How can a small protein hold on to an open β-sheet where aromatic rings lie among charged side chains? It has to cover the rings without leaving nearby charges or backbone groups short of partners. That is the problem posed by the RRM domain of human methenyltetrahydrofolate synthase domain-containing protein.

The target sequence: ADVYVGNLPGDARVSDLKRALRELGSVPLRLTWQGPRRRAFLHYPDSAAAQQAVSCLQGLRLGTDTLRVALARQ

The starting minibinder, 78 residues long: GKSLEEILEEFLKKLEKEGKSLESFRKIYKNFLDELDKVGDPNMFHYIKRFESFMKKKNKDIALEVMKAEGGPLDFAQ

Predicted structure:
Amino acid sequence: ADVYVGNLPGDARVSDLKRALRELGSVPLRLTWQGPRRRAFLHYPDSAAAQQAVSCLQGLRLGTDTLRVALARQ
Amino acid sequence: GKSLEEILEEFLKKLEKEGKSLESFRKIYKNFLDELDKVGDPNMFHYIKRFESFMKKKNKDIALEVMKAEGGPLDFAQ
């Protein structure tokens, strides 16, 4: 199950997102980092893990920007 | 505006017709992602994966290089 993370700060590093995910206890198996496009995609083993990640990341601020987080569905 | 499916179909046609070199793959993939940016739909990731699969079918080595330049998948745990 996949999670979209958008509205990343333009100067965000993947390590910033990784640190936040570790601190929130929502570590994905893999991620796709498209920092120049201000987004990332997180891959979780199941829907429950993905939904928990959305809940944990919803409204989180990195720098001055509030992340936009949602399930990435087919 | 265009749907994700319409964008995918448009760019798959471009890939078939024009996708012959590293430069053409890079340009087509970048323009595809630019169009997805305009829609901003979280579900775009599924369409990105589908387009990447077609690029790999056409030329795996070129596809992987182009994907790496745009930010390919990474293992989280290290």

All structures and binding effects here are computer predictions, not laboratory measurements. Each mutant alters the binder and is compared with the template, the best design up to that point.

## K49→Y

Does K49→Y strengthen binding? No, predicted binding gets much weaker. In the template, K49 on helix 3 forms a salt bridge with target D2. Tyrosine replaces that flexible, positive side chain with a bulky neutral ring. The mutant cannot be placed reliably on the target, so it is unclear whether charge or shape is responsible.

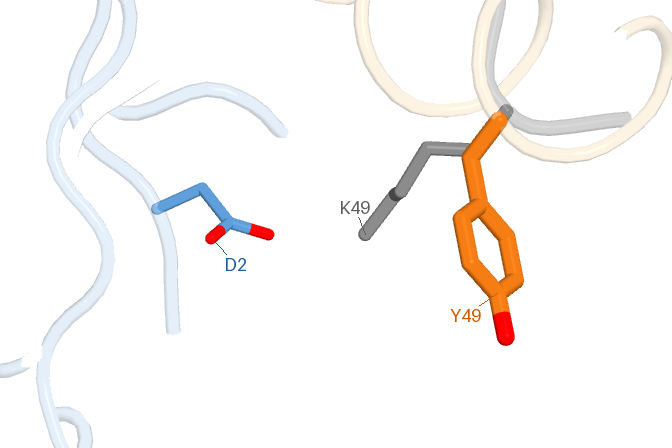
K49→Y beside target D2, with the old side chain in gray, the new one in orange and the target in blue. The close-ups each come from a single predicted structure, whose polar contacts are dashed; the text goes by what most predictions agree on, which may be fewer bonds.

## N43→W

I need a binder at least as good as the template. Does N43→W clear that bar? No, it is predicted to fall short. The binder's loop residue N43 rests against target R73 and hydrogen-bonds to its backbone. Tryptophan may be too large to reproduce that fit, though the mutant's position is too uncertain to confirm this.

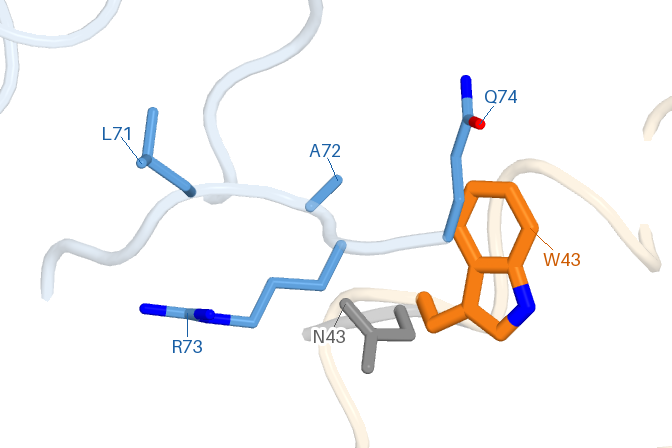
N43→W with target L71, A72, R73 and Q74.

## G40→D

Should I expect G40→D to boost binding? Yes, a boost is predicted. The binder's loop glycine offers only a backbone hydrogen bond to target R68. Aspartate keeps it, adding a salt bridge to that arginine and a hydrogen bond to target Y4. One carboxylate serving two partners probably explains the gain, and D40 joins the template.

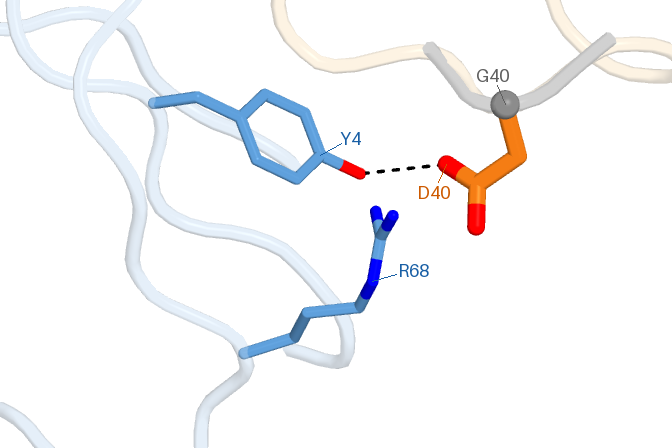
G40→D with target Y4 and R68.

## L74→D

Would L74→D hurt the binder's grip? Yes, it is expected to weaken binding. L74, on the binder's strand, pairs backbone to backbone with target L31 and lies against it. Aspartate retains both contacts and adds a salt bridge to target K18, while binder H46 and G72 gain hydrogen bonds to target R73 and W33, respectively. These additions do not explain the decline; partly burying a charge may cost more than they repay.

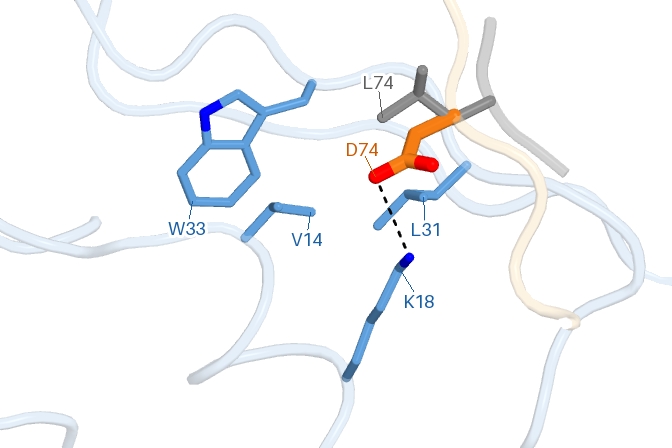
L74→D with target V14, K18, L31 and W33.

## D61→K

Is the D61→K mutant a stronger or weaker binder than the template? Neither, it is modelled as about on par. This position on helix 4 makes no lasting contact with the target as either residue, which probably explains why reversing its charge matters so little. The template keeps D61.

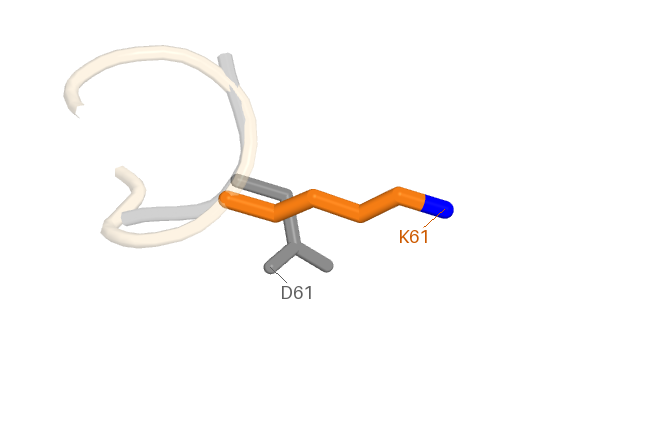
D61→K, with no target residue near enough to draw.

## L74→F

In what direction, if any, would L74→F move binding? Predicted binding stays about where it is. Like leucine, phenylalanine sits against target L31 and preserves the backbone pairing. Binder P73 gains a backbone hydrogen bond to target R30, without evident benefit. The two hydrophobic side chains seem to do the same job, and L74 stays.

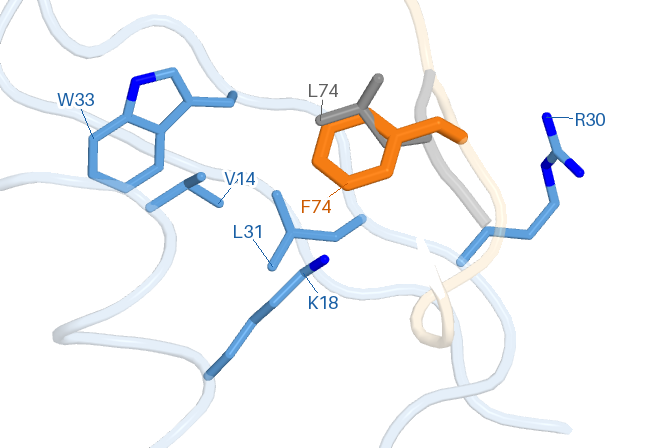
L74→F with target V14, K18, R30, L31 and W33.

## D37→W

Does D37→W tighten binding? No, computed binding becomes far weaker. From helix 2, binder D37 lies against target R37 and forms salt bridges with both it and target R39. No dependable complex emerges with tryptophan, plausibly because a large neutral ring cannot balance two positive charges.

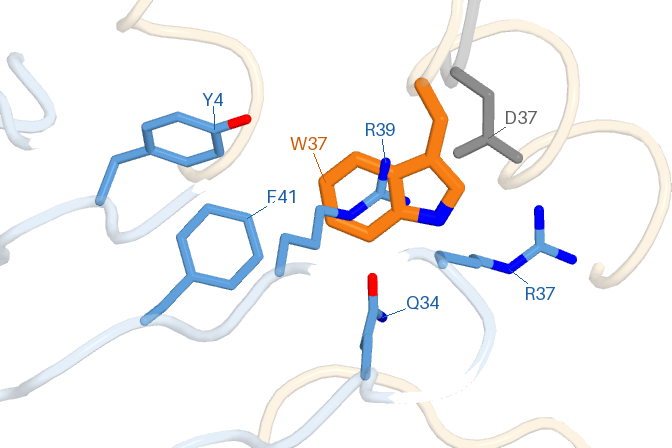
D37→W laid onto the template's pose, with target Y4, Q34, R37, R39 and F41.

## F45→Y

Does F45→Y at least match the template? Yes, and it is predicted to surpass it. On helix 3, F45 touches target D2, T32 and F41; tyrosine touches target D2, F41 and H43. It keeps the ring and adds a hydroxyl, which may suit this partly polar patch. The salt bridge from binder K49 to target D2 disappears, suggesting that it is dispensable. Y45 is carried forward with D40.

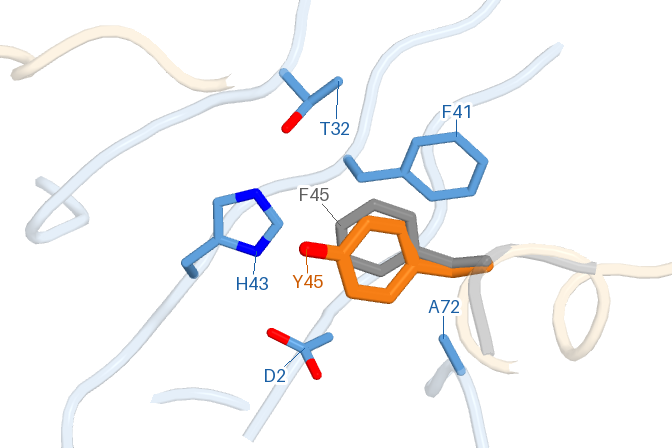
F45→Y with target D2, T32, F41, H43 and A72.

## L74→P

Should I expect a boost from L74→P? No, expect a steep decline. The backbone bond from binder L74 to target L31 is lost, and proline only grazes target L31 and T32. Binder F76 also loses contact with target L21, R22 and V27. Proline lacks a backbone NH and restricts the chain's shape, so it probably disrupts the strand pairing.

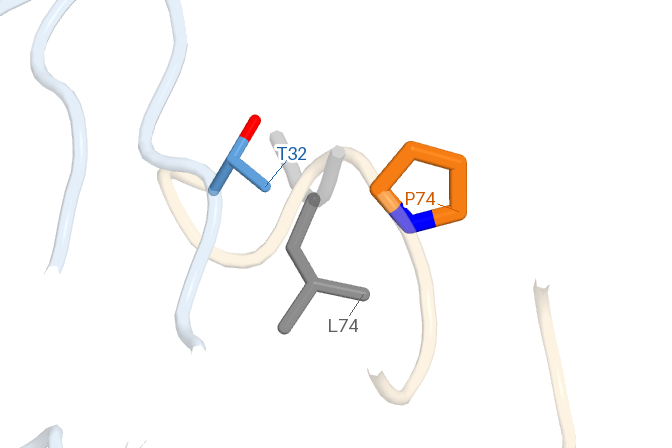
L74→P near target T32, with the old binder laid onto the new pose.

## G71→Q

Would G71→Q loosen the binder's hold? Yes, it greatly weakens predicted binding. Both residues merely brush target T32, W33 and Q34 from the loop before the binder's strand. Farther along, however, binder F76 loses its backbone pairing with target L29. Glycine may allow a bend that positions the strand and that glutamine adopts less easily.

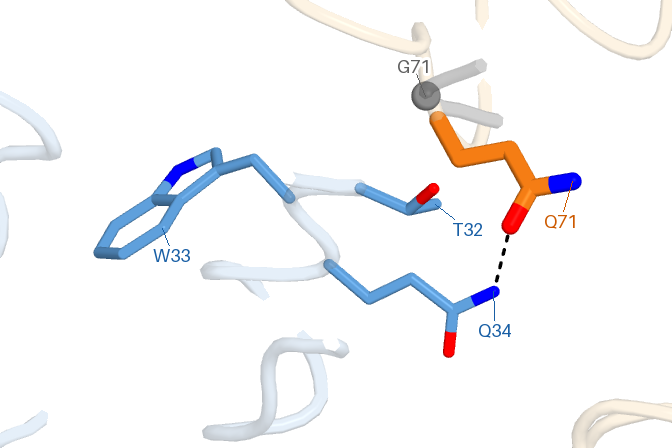
G71→Q with target T32, W33 and Q34.

## D40→P

Is the D40→P mutant stronger or weaker than the template? Weaker, by prediction. Proline preserves the loop's backbone hydrogen bond to target R68 but gives up the salt bridge there and the hydrogen bond to target Y4. Glycine lacks the same two contacts and also trails aspartate, which points to the carboxylate as the useful feature.

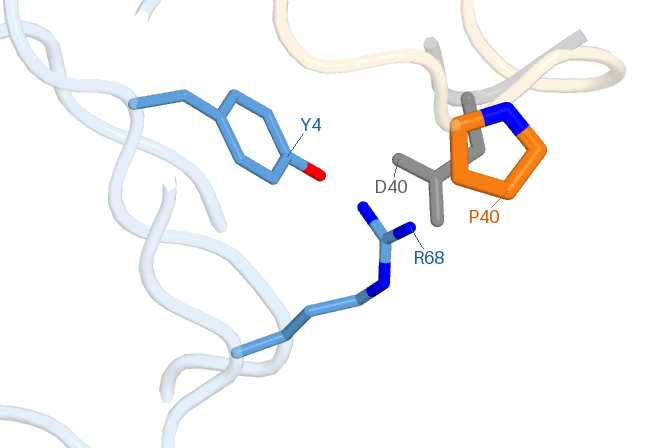
D40→P with target Y4 and R68.

## H46→N

Which way, if any, would H46→N move binding? Downward, as modelled. H46 on helix 3 hydrogen-bonds to the backbone of target A72 and leans on target R73 and Q74. Asparagine bonds to the backbone of target R73 instead and loses the packing. Binder Y45 gains packing and a hydrogen bond with target T32, while binder D40 loses its backbone bond to target R68. The smaller amide may cover the target's tail less well than a ring.

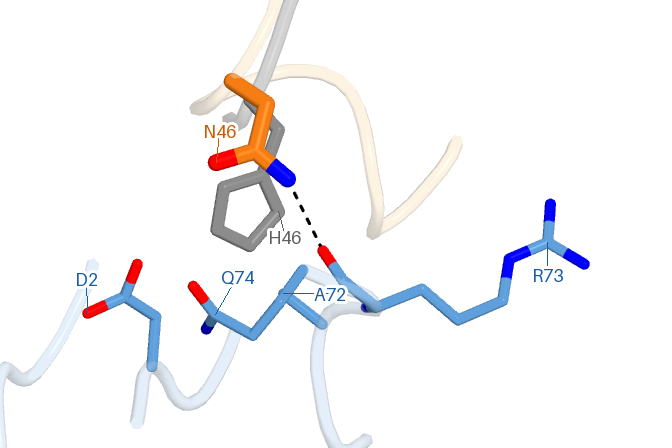
H46→N with target D2, A72, R73 and Q74.

## M44→W

Does M44→W make binding stronger? No, it is predicted to become much weaker. M44 on helix 3 nestles against target R39 and F41. Flexible methionine can adapt to these neighbours, whereas a broad, rigid indole may not fit. This remains a guess, because the mutant has no trustworthy bound arrangement.

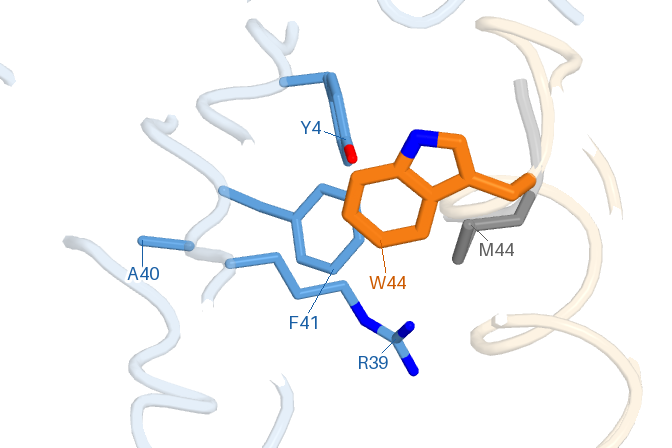
M44→W laid onto the template's pose, with target Y4, R39, A40 and F41.

## I48→W

If the template sets the bar, does I48→W clear it? No, its computed binding falls far short. I48 on helix 3 contacts target F41, whereas tryptophan meets target T32. Binder K30 and L33 gain backbone hydrogen bonds to target R37, but the lysine's positive charge now sits near that arginine, which loses its salt bridge with binder E70. Binder D40 also loses its backbone bond to target R68. The extra bulk appears to shift the binder on the sheet.

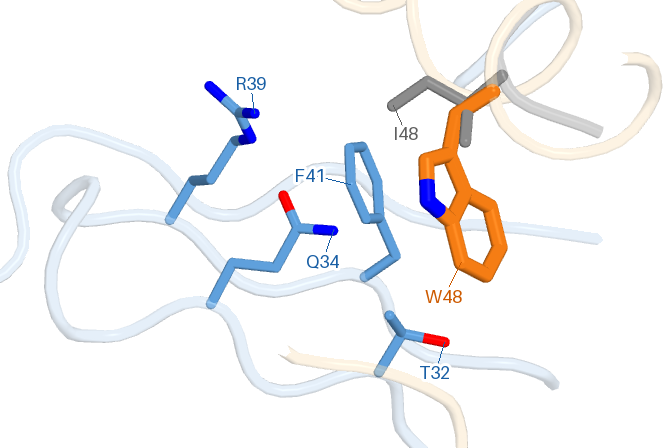
I48→W with target T32, Q34, R39 and F41.

## H46→I

Is H46→I likely to boost binding? No, expect a decline. Isoleucine only skims target Q74, losing histidine's hydrogen bond to target A72 and its packing along the tail. Binder Y45 trades contact with target D2 for T32. Since both a polar and a hydrophobic replacement fare worse, histidine's combination of a flat ring and hydrogen bonding may be what counts.

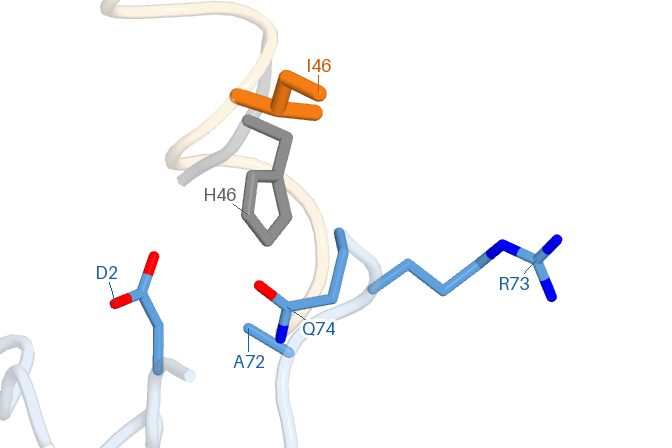
H46→I with target D2, A72, R73 and Q74.

## F76→H

Would F76→H hurt the binder's grip? No, it is predicted to improve it. F76, on the binder's strand, pairs with the backbone of target L29 and contacts target K18, L21, R22, V27, P28 and L31. Histidine instead pairs with target L31 and settles against target V14 and W33, so the strand slides two residues along the sheet's edge.

Elsewhere, binder D40 and M44 gain packing against target Y4, and binder Y45 hydrogen-bonds to target R30 while leaving target D2. Binder H46 loses its contacts with target A72 and R73. The benefit may come from this whole rearrangement more than from histidine's own contacts. H76 is kept.

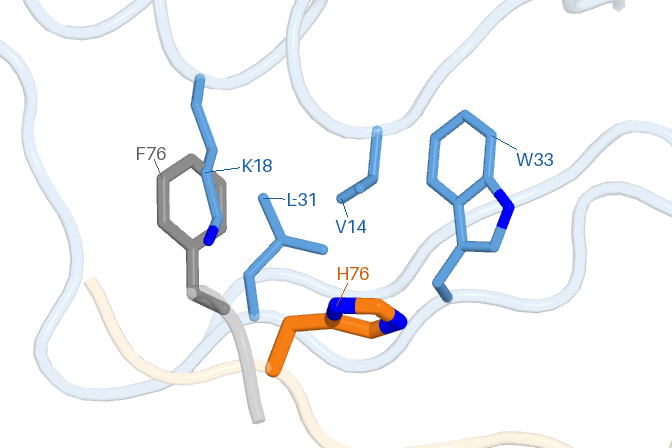
F76→H with target V14, K18, L31 and W33, the old binder laid onto the new pose.

## The resulting design

The best design overall carries G40→D + F45→Y + F76→H. Its predicted binding is far better than that of the starting design, and its interface is modelled with confidence.

Its sequence: GKSLEEILEEFLKKLEKEGKSLESFRKIYKNFLDELDKVDDPNMYHYIKRFESFMKKKNKDIALEVMKAEGGPLDHAQ

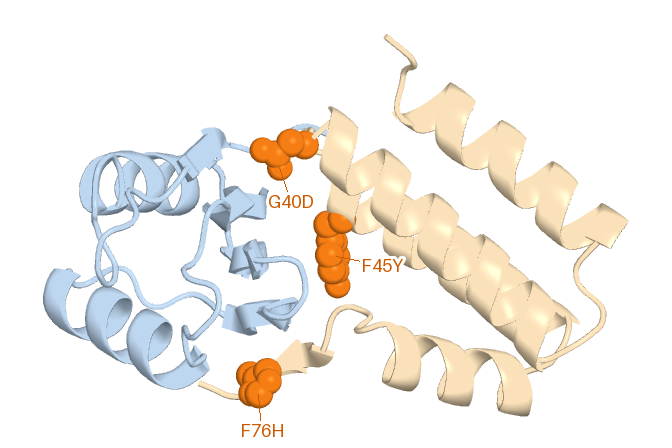
The final complex, with the target in pale blue, the binder in pale orange and the changed side chains as orange spheres.

## What does this target want from a binder?

The predictions favor acidic side chains facing the target's arginines: binder D34 and D37 at target R37, binder D37 also at target R39, and binder D40 between target R68 and Y4. Over the target's aromatic Y4 and F41, they favor a close fit from binder P42, flexible M44 and aromatic Y45, whose hydroxyl can reach a polar neighbour. Beside the target's tail, binder N43 and H46 combine hydrogen bonding with packing.

At the sheet's edge, the predictions favor a paired strand. In the final design, binder L74 pairs with target W33 and binder H76 with target L31. Histidine is preferred to phenylalanine at binder position 76, while leucine and phenylalanine serve about equally at 74, though that comparison comes from the earlier strand alignment.

In the binder, the predictions argue against tryptophan at 37, 43, 44 or 48, tyrosine at 49, asparagine or isoleucine at 46, proline at 40 or 74, and glutamine in place of the loop glycine at 71. They also disfavor aspartate at 74, where an added salt bridge does not appear to make up for the loss of a hydrophobic side chain.